The target was adenosylcobinamide-phosphate guanylyltransferase from Eubacteriales, an enzyme of cobalamin biosynthesis. Its binding site combined a largely nonpolar loop with a neighbouring patch of strands and the turn between them.

Target sequence, which may cover a single domain: MTVLIIGGAYQGKRKVAENLYADLPRIENLHEIVRKMLKEDKDPLSLADTLCGHVITCDEIGCGIVPIDRADENWRETVGRLCCALAQKADAVVRVIAGVPQFIKGEQP

Starting binder, a helical minibinder of 93 residues: SRIERLLEELRGLVDELRGWKRKAEAGGGSFQEAVKPYIKAEDVGAILSAEIIEEYKRNPSAYPYYLEAKALYDEAVPLIGQIVAILEARAAQ

The predicted pose of the binder on its target:
Amino acid sequence: MTVLIIGGAYQGKRKVAENLYADLPRIENLHEIVRKMLKEDKDPLSLADTLCGHVITCDEIGCGIVPIDRADENWRETVGRLCCALAQKADAVVRVIAGVPQFIKGEQP
Amino acid sequence: SRIERLLEELRGLVDELRGWKRKAEAGGGSFQEAVKPYIKAEDVGAILSAEIIEEYKRNPSAYPYYLEAKALYDEAVPLIGQIVAILEARAAQ
């Protein structure tokens, strides 16, 4: 079972993962894993199959108003592409807003 | 311009959120009602951000659009959190 949990920073994604998917192995902050891989000249999209079988949290980096003077477009685009690939494979996609889970794909367990 | 229309839409969505906060404070409202304008504000904000970035490349005079868009979005984020906090405190009574 593969679950993707998205939302803005500090929206409570970890707590939702703990409350709803305690029995799945957890990978947290995929957006930072992507950042590290890009700095190491690795391809983060290669992770898509490896991330299956987990509950995964990731910030919605492209959500909202991007800083005009500090744009990291490659990182943001790569996170978005990886999250899209995972969403296609996932059994559930959950968006967390202010601690409240919103099921975009799948149903609350 | 398209940027100005998107800014006007974002202003309206933030105003809707202010209204839902007032309704929550008065004992009404629900998360299901308030989350709709918030989700739309996130969607409009993403489109607006992309448009402002492209305009800024051609014309740095677009910077005030960025400042307004950011201020509106930065208000929307705590607003939905405040609404949820009010509703949760009310339900715990």

All structures and outcomes described here were computed, so the verdicts reflect predictions and not measured affinities.

In the starting model, binder residues Phe31, Val35, Tyr38 and Ile39 from helix 2 and Ile80 from helix 3 gathered around target Ile97, while binder Val84 covered target Ala98 and Val100. Binder Glu42 formed a salt bridge with target Arg95. The target loop from Cys63 to Ile68 rested against both helices, meeting binder Ser49, Tyr56, Tyr66 and Tyr73, among others. Each mutant was made from, and compared with, the best design up to that point, called the template.

The first mutation, Gly81→Phe in helix 3 of the binder, raised computed binding. Glycine had only grazed target Ala98, whereas the phenyl ring packed against both Ala98 and Gln11. Elsewhere, binder Tyr38 gained a hydrogen bond to target Gln11, and binder Tyr66 gained hydrogen bonds to the backbone of target Val66 and Ile68, although binder Ala69 eased away from target Ile65. The ring probably filled space that glycine had left empty, and replacing a flexible glycine may also have steadied the helix. This mutant became the template.

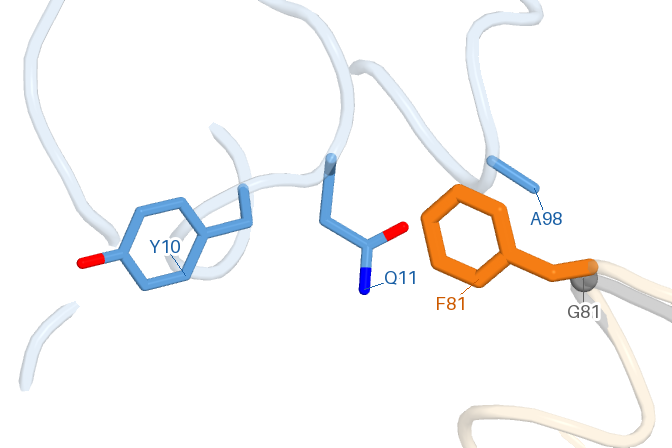
Gly81→Phe beside target Tyr10, Gln11 and Ala98, with the old side chain in gray, the new one in orange and target residues in blue. The close-ups each come from a single predicted structure, whose polar contacts are dashed; the discussion ignores those that don't recur across predictions.

With Ser49→Ile in helix 2, the binder was predicted to bind more weakly. Serine had fitted against target Ile65 and Val66 and hydrogen-bonded to the Val66 backbone. Isoleucine kept only the Ile65 contact, and the backbone hydrogen bonds from binder Glu42 and Ala46 to target Gly64 disappeared. A new salt bridge between binder Lys57 and target Glu73 did not make up the difference. Even a nonpolar loop has polar backbone groups, which a small hydroxyl side chain seemed better suited to reach.

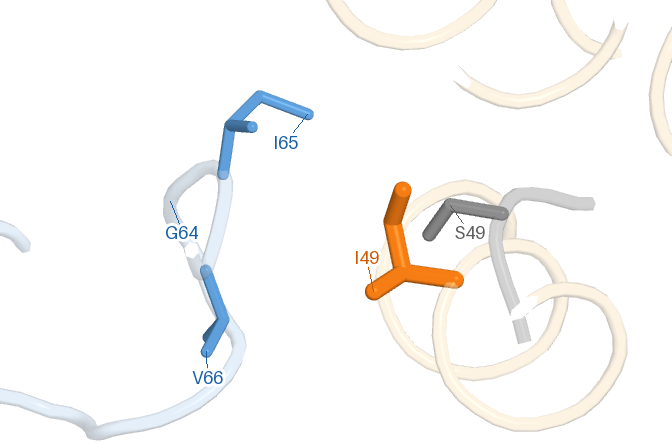
Ser49→Ile with target Gly64, Ile65 and Val66.

Computed binding also went down with Val77→Asn in helix 3. Valine had made only glancing contact with target Gln11. Asparagine formed a hydrogen bond to it, but binder Tyr38 lost its own bond to the same residue. The mutation thus exchanged one partner for another, probably while adding the cost of taking an amide out of water.

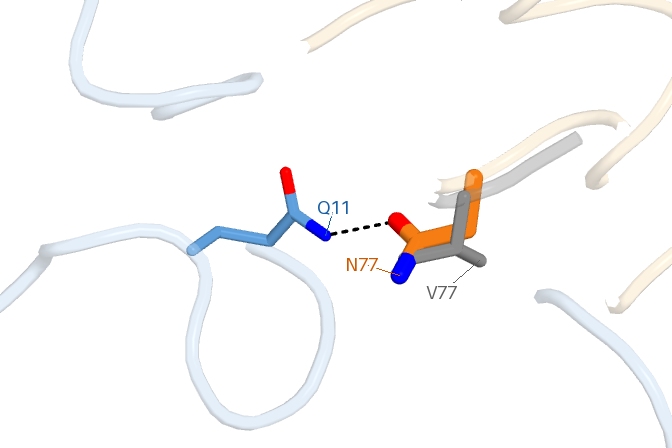
Val77→Asn next to target Gln11.

The charge reversal Lys70→Glu in helix 3 weakened predicted binding. Both side chains merely brushed target Ile65, so the direct contacts offered little explanation. The visible loss lay a helical turn away, where binder Tyr66 no longer hydrogen-bonded to the backbone of target Val66.

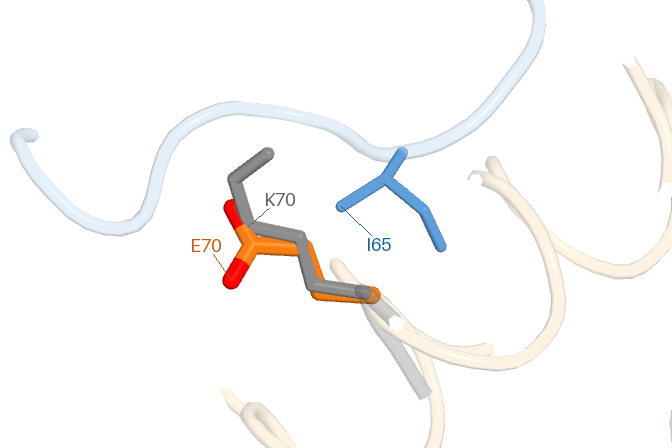
Lys70→Glu near target Ile65.

Next door, Ala69→Met lowered computed binding. Methionine packed against target Ile65, which alanine had scarcely reached. However, binder Tyr66 lost its hydrogen bonds to the target loop, binder Ala46 lost its backbone bond to target Gly64, and binder Glu42 came close to the similarly charged target Glu60. The extra bulk may have nudged the loop out of its fit, costing more than the added packing returned.

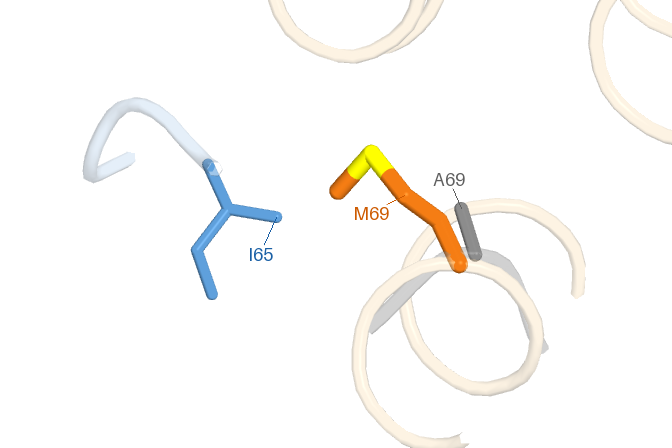
Ala69→Met alongside target Ile65.

The Ile39→Leu mutant, altered in helix 2, was predicted to bind more weakly than the template. Either isomer lay against target Ile97, but with leucine the backbone hydrogen bond between binder Glu42 and target Gly64 was missing. Moving the branch point of the side chain perhaps changed how the helix sat, even though size and hydrophobicity were preserved.

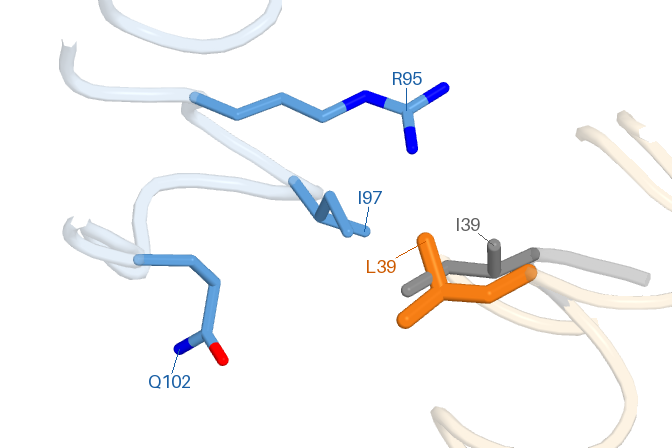
Ile39→Leu with target Arg95, Ile97 and Gln102.

Tyr66→Arg in helix 3 brought computed binding down. The tyrosine had done double duty, packing against target Ile65 and Ile68 while hydrogen-bonding to the backbone of Val66 and Ile68. Arginine retained only the bond to Val66, and binder Ile53 also lost touch with target Ile68. A flexible, charged side chain could still donate a hydrogen bond, but apparently could not replace a flat ring between the isoleucines.

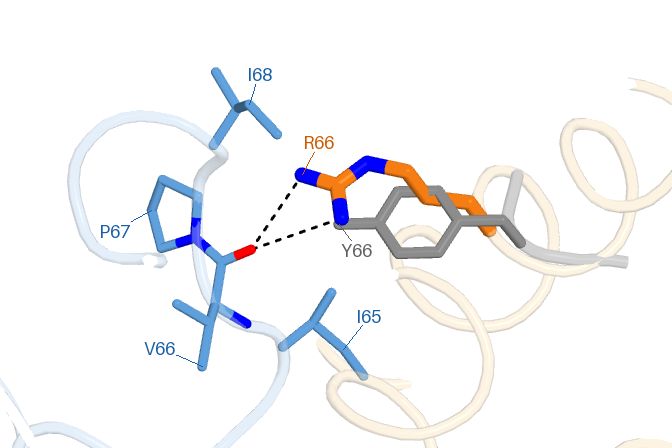
Tyr66→Arg and the target loop residues Ile65, Val66, Pro67 and Ile68.

Predicted binding fell sharply with Ala85→Pro in helix 3. Alanine had made no consistent contact with the target, and the mutant could not be placed reliably on the site. Proline lacks the amide hydrogen used in helical hydrogen bonding, so it may have distorted the segment carrying binder Phe81 and Val84.

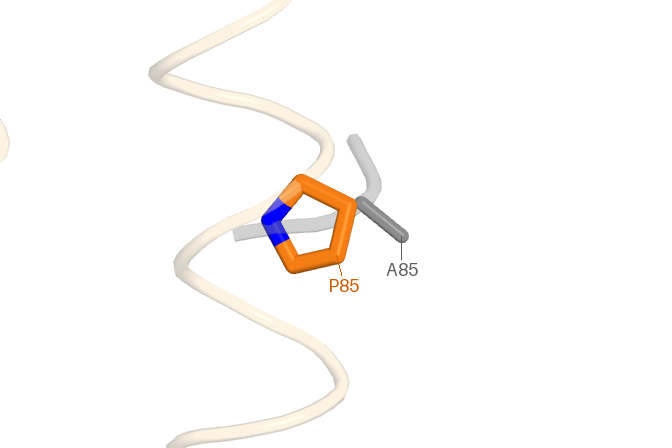
Ala85→Pro, with no target residue near enough to be drawn.

Glu42→Tyr in helix 2 left computed binding essentially unchanged. Glutamate had packed against target Cys63, made a backbone hydrogen bond with Gly64 and paired with Arg95. Tyrosine gave up the salt bridge but kept the rest, adding a hydrogen bond to target Glu60 and packing against Glu60 and Gly64. Binder Lys70 also settled onto target Ile65, while binder Tyr38 lost its bond to target Gln11. Gains and losses appeared to cancel, and the template kept its glutamate.

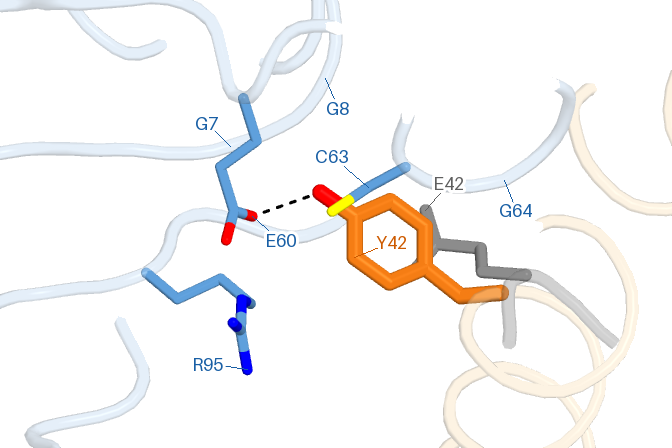
Glu42→Tyr among target residues including Glu60, Cys63, Gly64 and Arg95.

Ile52→Val in helix 2 caused a large drop in computed binding. The isoleucine had no lasting contact with the target, and the mutant gave no trustworthy model of the complex, so contacts could not explain the result. One possibility was that the longer side chain supported the packing of the binder's own helices.

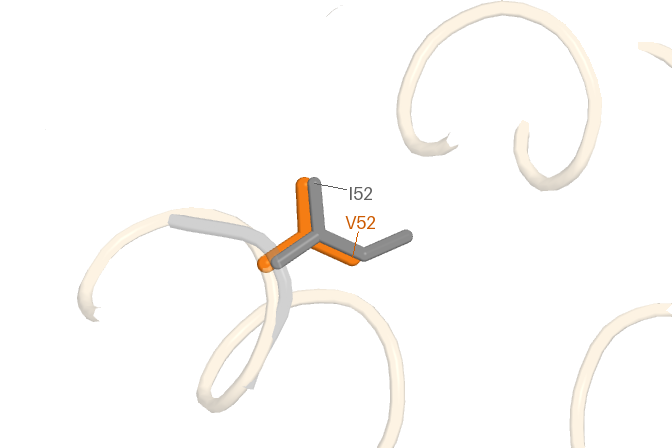
Ile52→Val, with the mutant laid onto the template's pose and no target residue close enough to show.

Back at binder position 42, Glu42→His reduced predicted binding. Like tyrosine, histidine kept the contact with target Cys63 and the backbone bond to Gly64, packed against Glu60 and lost the Arg95 salt bridge. Unlike tyrosine, it made no hydrogen bond to Glu60. The bonds from binder Tyr38 to target Gln11 and from binder Tyr66 to target Val66 also vanished. Together, these mutants suggested that the salt bridge was replaceable only when enough new contact came in return.

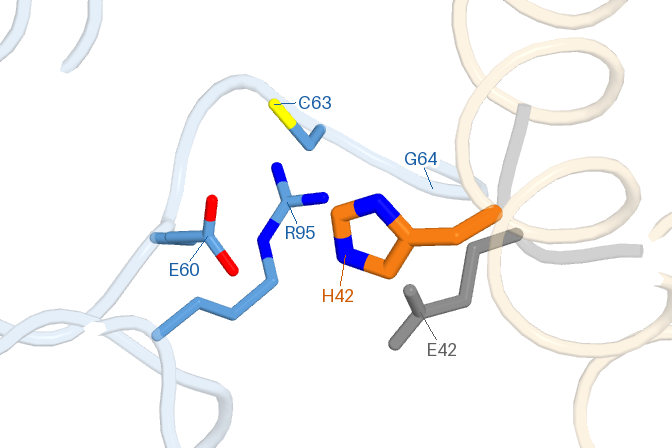
Glu42→His with target Glu60, Cys63, Gly64 and Arg95.

The Ile47→Arg mutant, changed in helix 2, was predicted to bind far more tightly. Neither side chain made steady contact with the target. The differences appeared on helix 3, where binder Lys70 now packed against target Ile65 and binder Tyr73 reached target Cys63. These modest additions did not fully explain so large a gain. Arginine may have acted indirectly, by favoring a better arrangement of the helices. This design, carrying both Phe81 and Arg47, became the template.

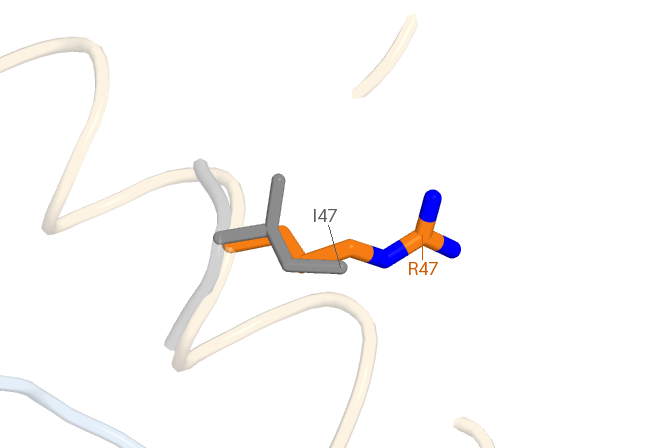
Ile47→Arg, with no target residue within drawing range.

Val77→Asn was then made in the new template, and computed binding went down again. As before, asparagine turned a marginal contact with target Gln11 into a hydrogen bond, while binder Tyr38 lost its bond there. Seeing the same exchange in both backgrounds strengthened the inference that the asparagine and the tyrosine competed for one partner.

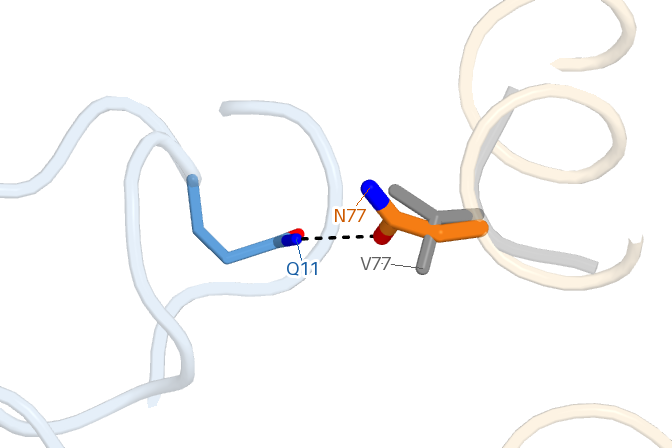
Val77→Asn in the Arg47 template, beside target Gln11.

Leu72→Ile in helix 3 made no appreciable difference to predicted binding. Neither residue engaged the target consistently. Packing between binder Ser49 and target Val66 was lost, as was that between binder Tyr73 and target Cys63, which suggested that these particular contacts carried little weight. The template retained leucine.

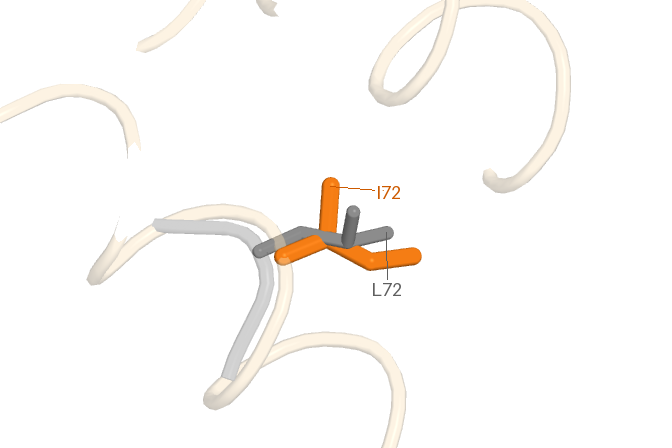
Leu72→Ile, with no target residue close enough to appear.

With Ile53→Arg in helix 2, computed binding dropped steeply. Isoleucine had nestled against target Val66 and Ile68. Arginine lost that packing and formed a salt bridge with target Glu73, but also approached the positive charge of target Arg76. Binder Tyr66, Lys70 and Tyr73 each lost a contact with the target loop as well. An ion pair beside a like charge was probably poor compensation for uncovering the loop's hydrophobic side chains.

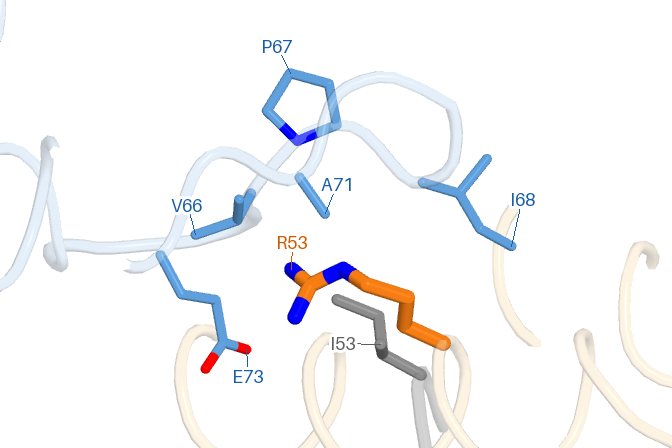
Ile53→Arg with target Val66, Pro67, Ile68, Ala71 and Glu73.

Val35→Asn in helix 2 gave a mutant predicted to bind far more weakly. Valine had belonged to the nonpolar cluster around target Ile97. No dependable pose emerged for the mutant, leaving its contacts unknown, but a polar amide was likely a poor match for those hydrophobic surroundings.

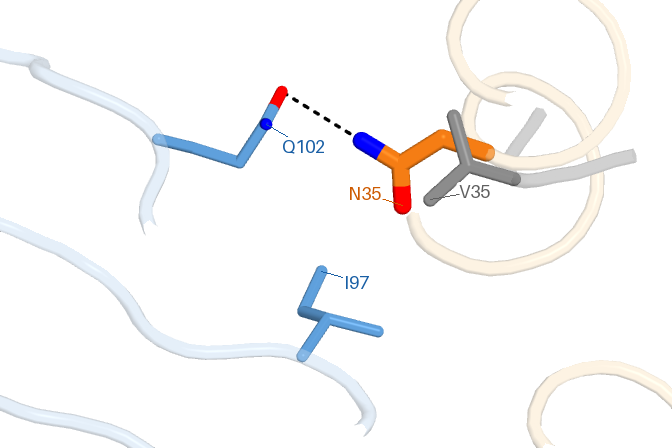
Val35→Asn near target Ile97 and Gln102.

The best design overall carried Gly81→Phe and Ile47→Arg. Its interface was modelled with confidence, and it was predicted to bind far more tightly than the starting binder.

Final sequence: SRIERLLEELRGLVDELRGWKRKAEAGGGSFQEAVKPYIKAEDVGARLSAEIIEEYKRNPSAYPYYLEAKALYDEAVPLIFQIVAILEARAAQ

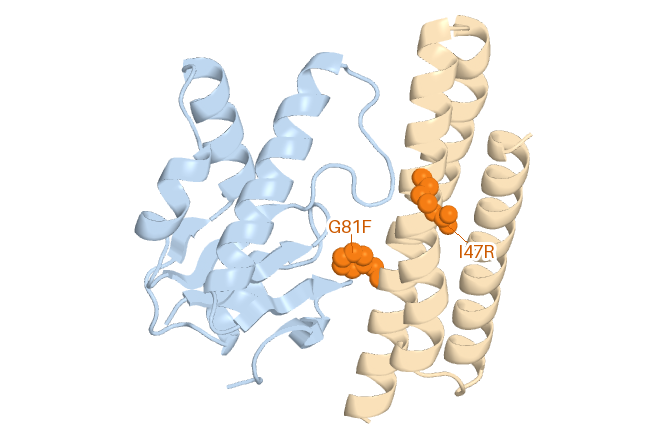
The final complex, with the target in pale blue, the binder in pale orange, and binder Phe81 and Arg47 as orange spheres.

Taken together, the predictions favored a binder that held both parts of the site. Around target Ile97, Ala98 and Val100, they favored nonpolar or aromatic side chains, supplied by binder Phe31, Val35, Tyr38, Ile39, Ile80 and Val84. A phenyl ring at binder position 81 extended this surface to target Gln11, which also hydrogen-bonded with binder Tyr38. Along the target loop from Cys63 to Ile68, they favored hydrophobic cover from binder Ile53, Tyr56, Tyr63, Tyr66 and Tyr73, combined with hydrogen bonds to the loop backbone. Those bonds came from the binder's small, polar Ser49, from Tyr66, and from the main chain of Glu42 and Ala46.

Elsewhere on the binder, the models accepted glutamate or tyrosine at position 42 and preferred alanine at 69, lysine at 70 and, away from direct contact, arginine at 47. They disfavored polar or charged replacements at 35, 53, 66 and 77, added bulk at 49 and 69, leucine at 39, histidine at 42, a shorter side chain at 52 and proline at 85. Above all, predicted binding did not benefit from a new contact that came at the expense of the hydrogen bonds to the target loop.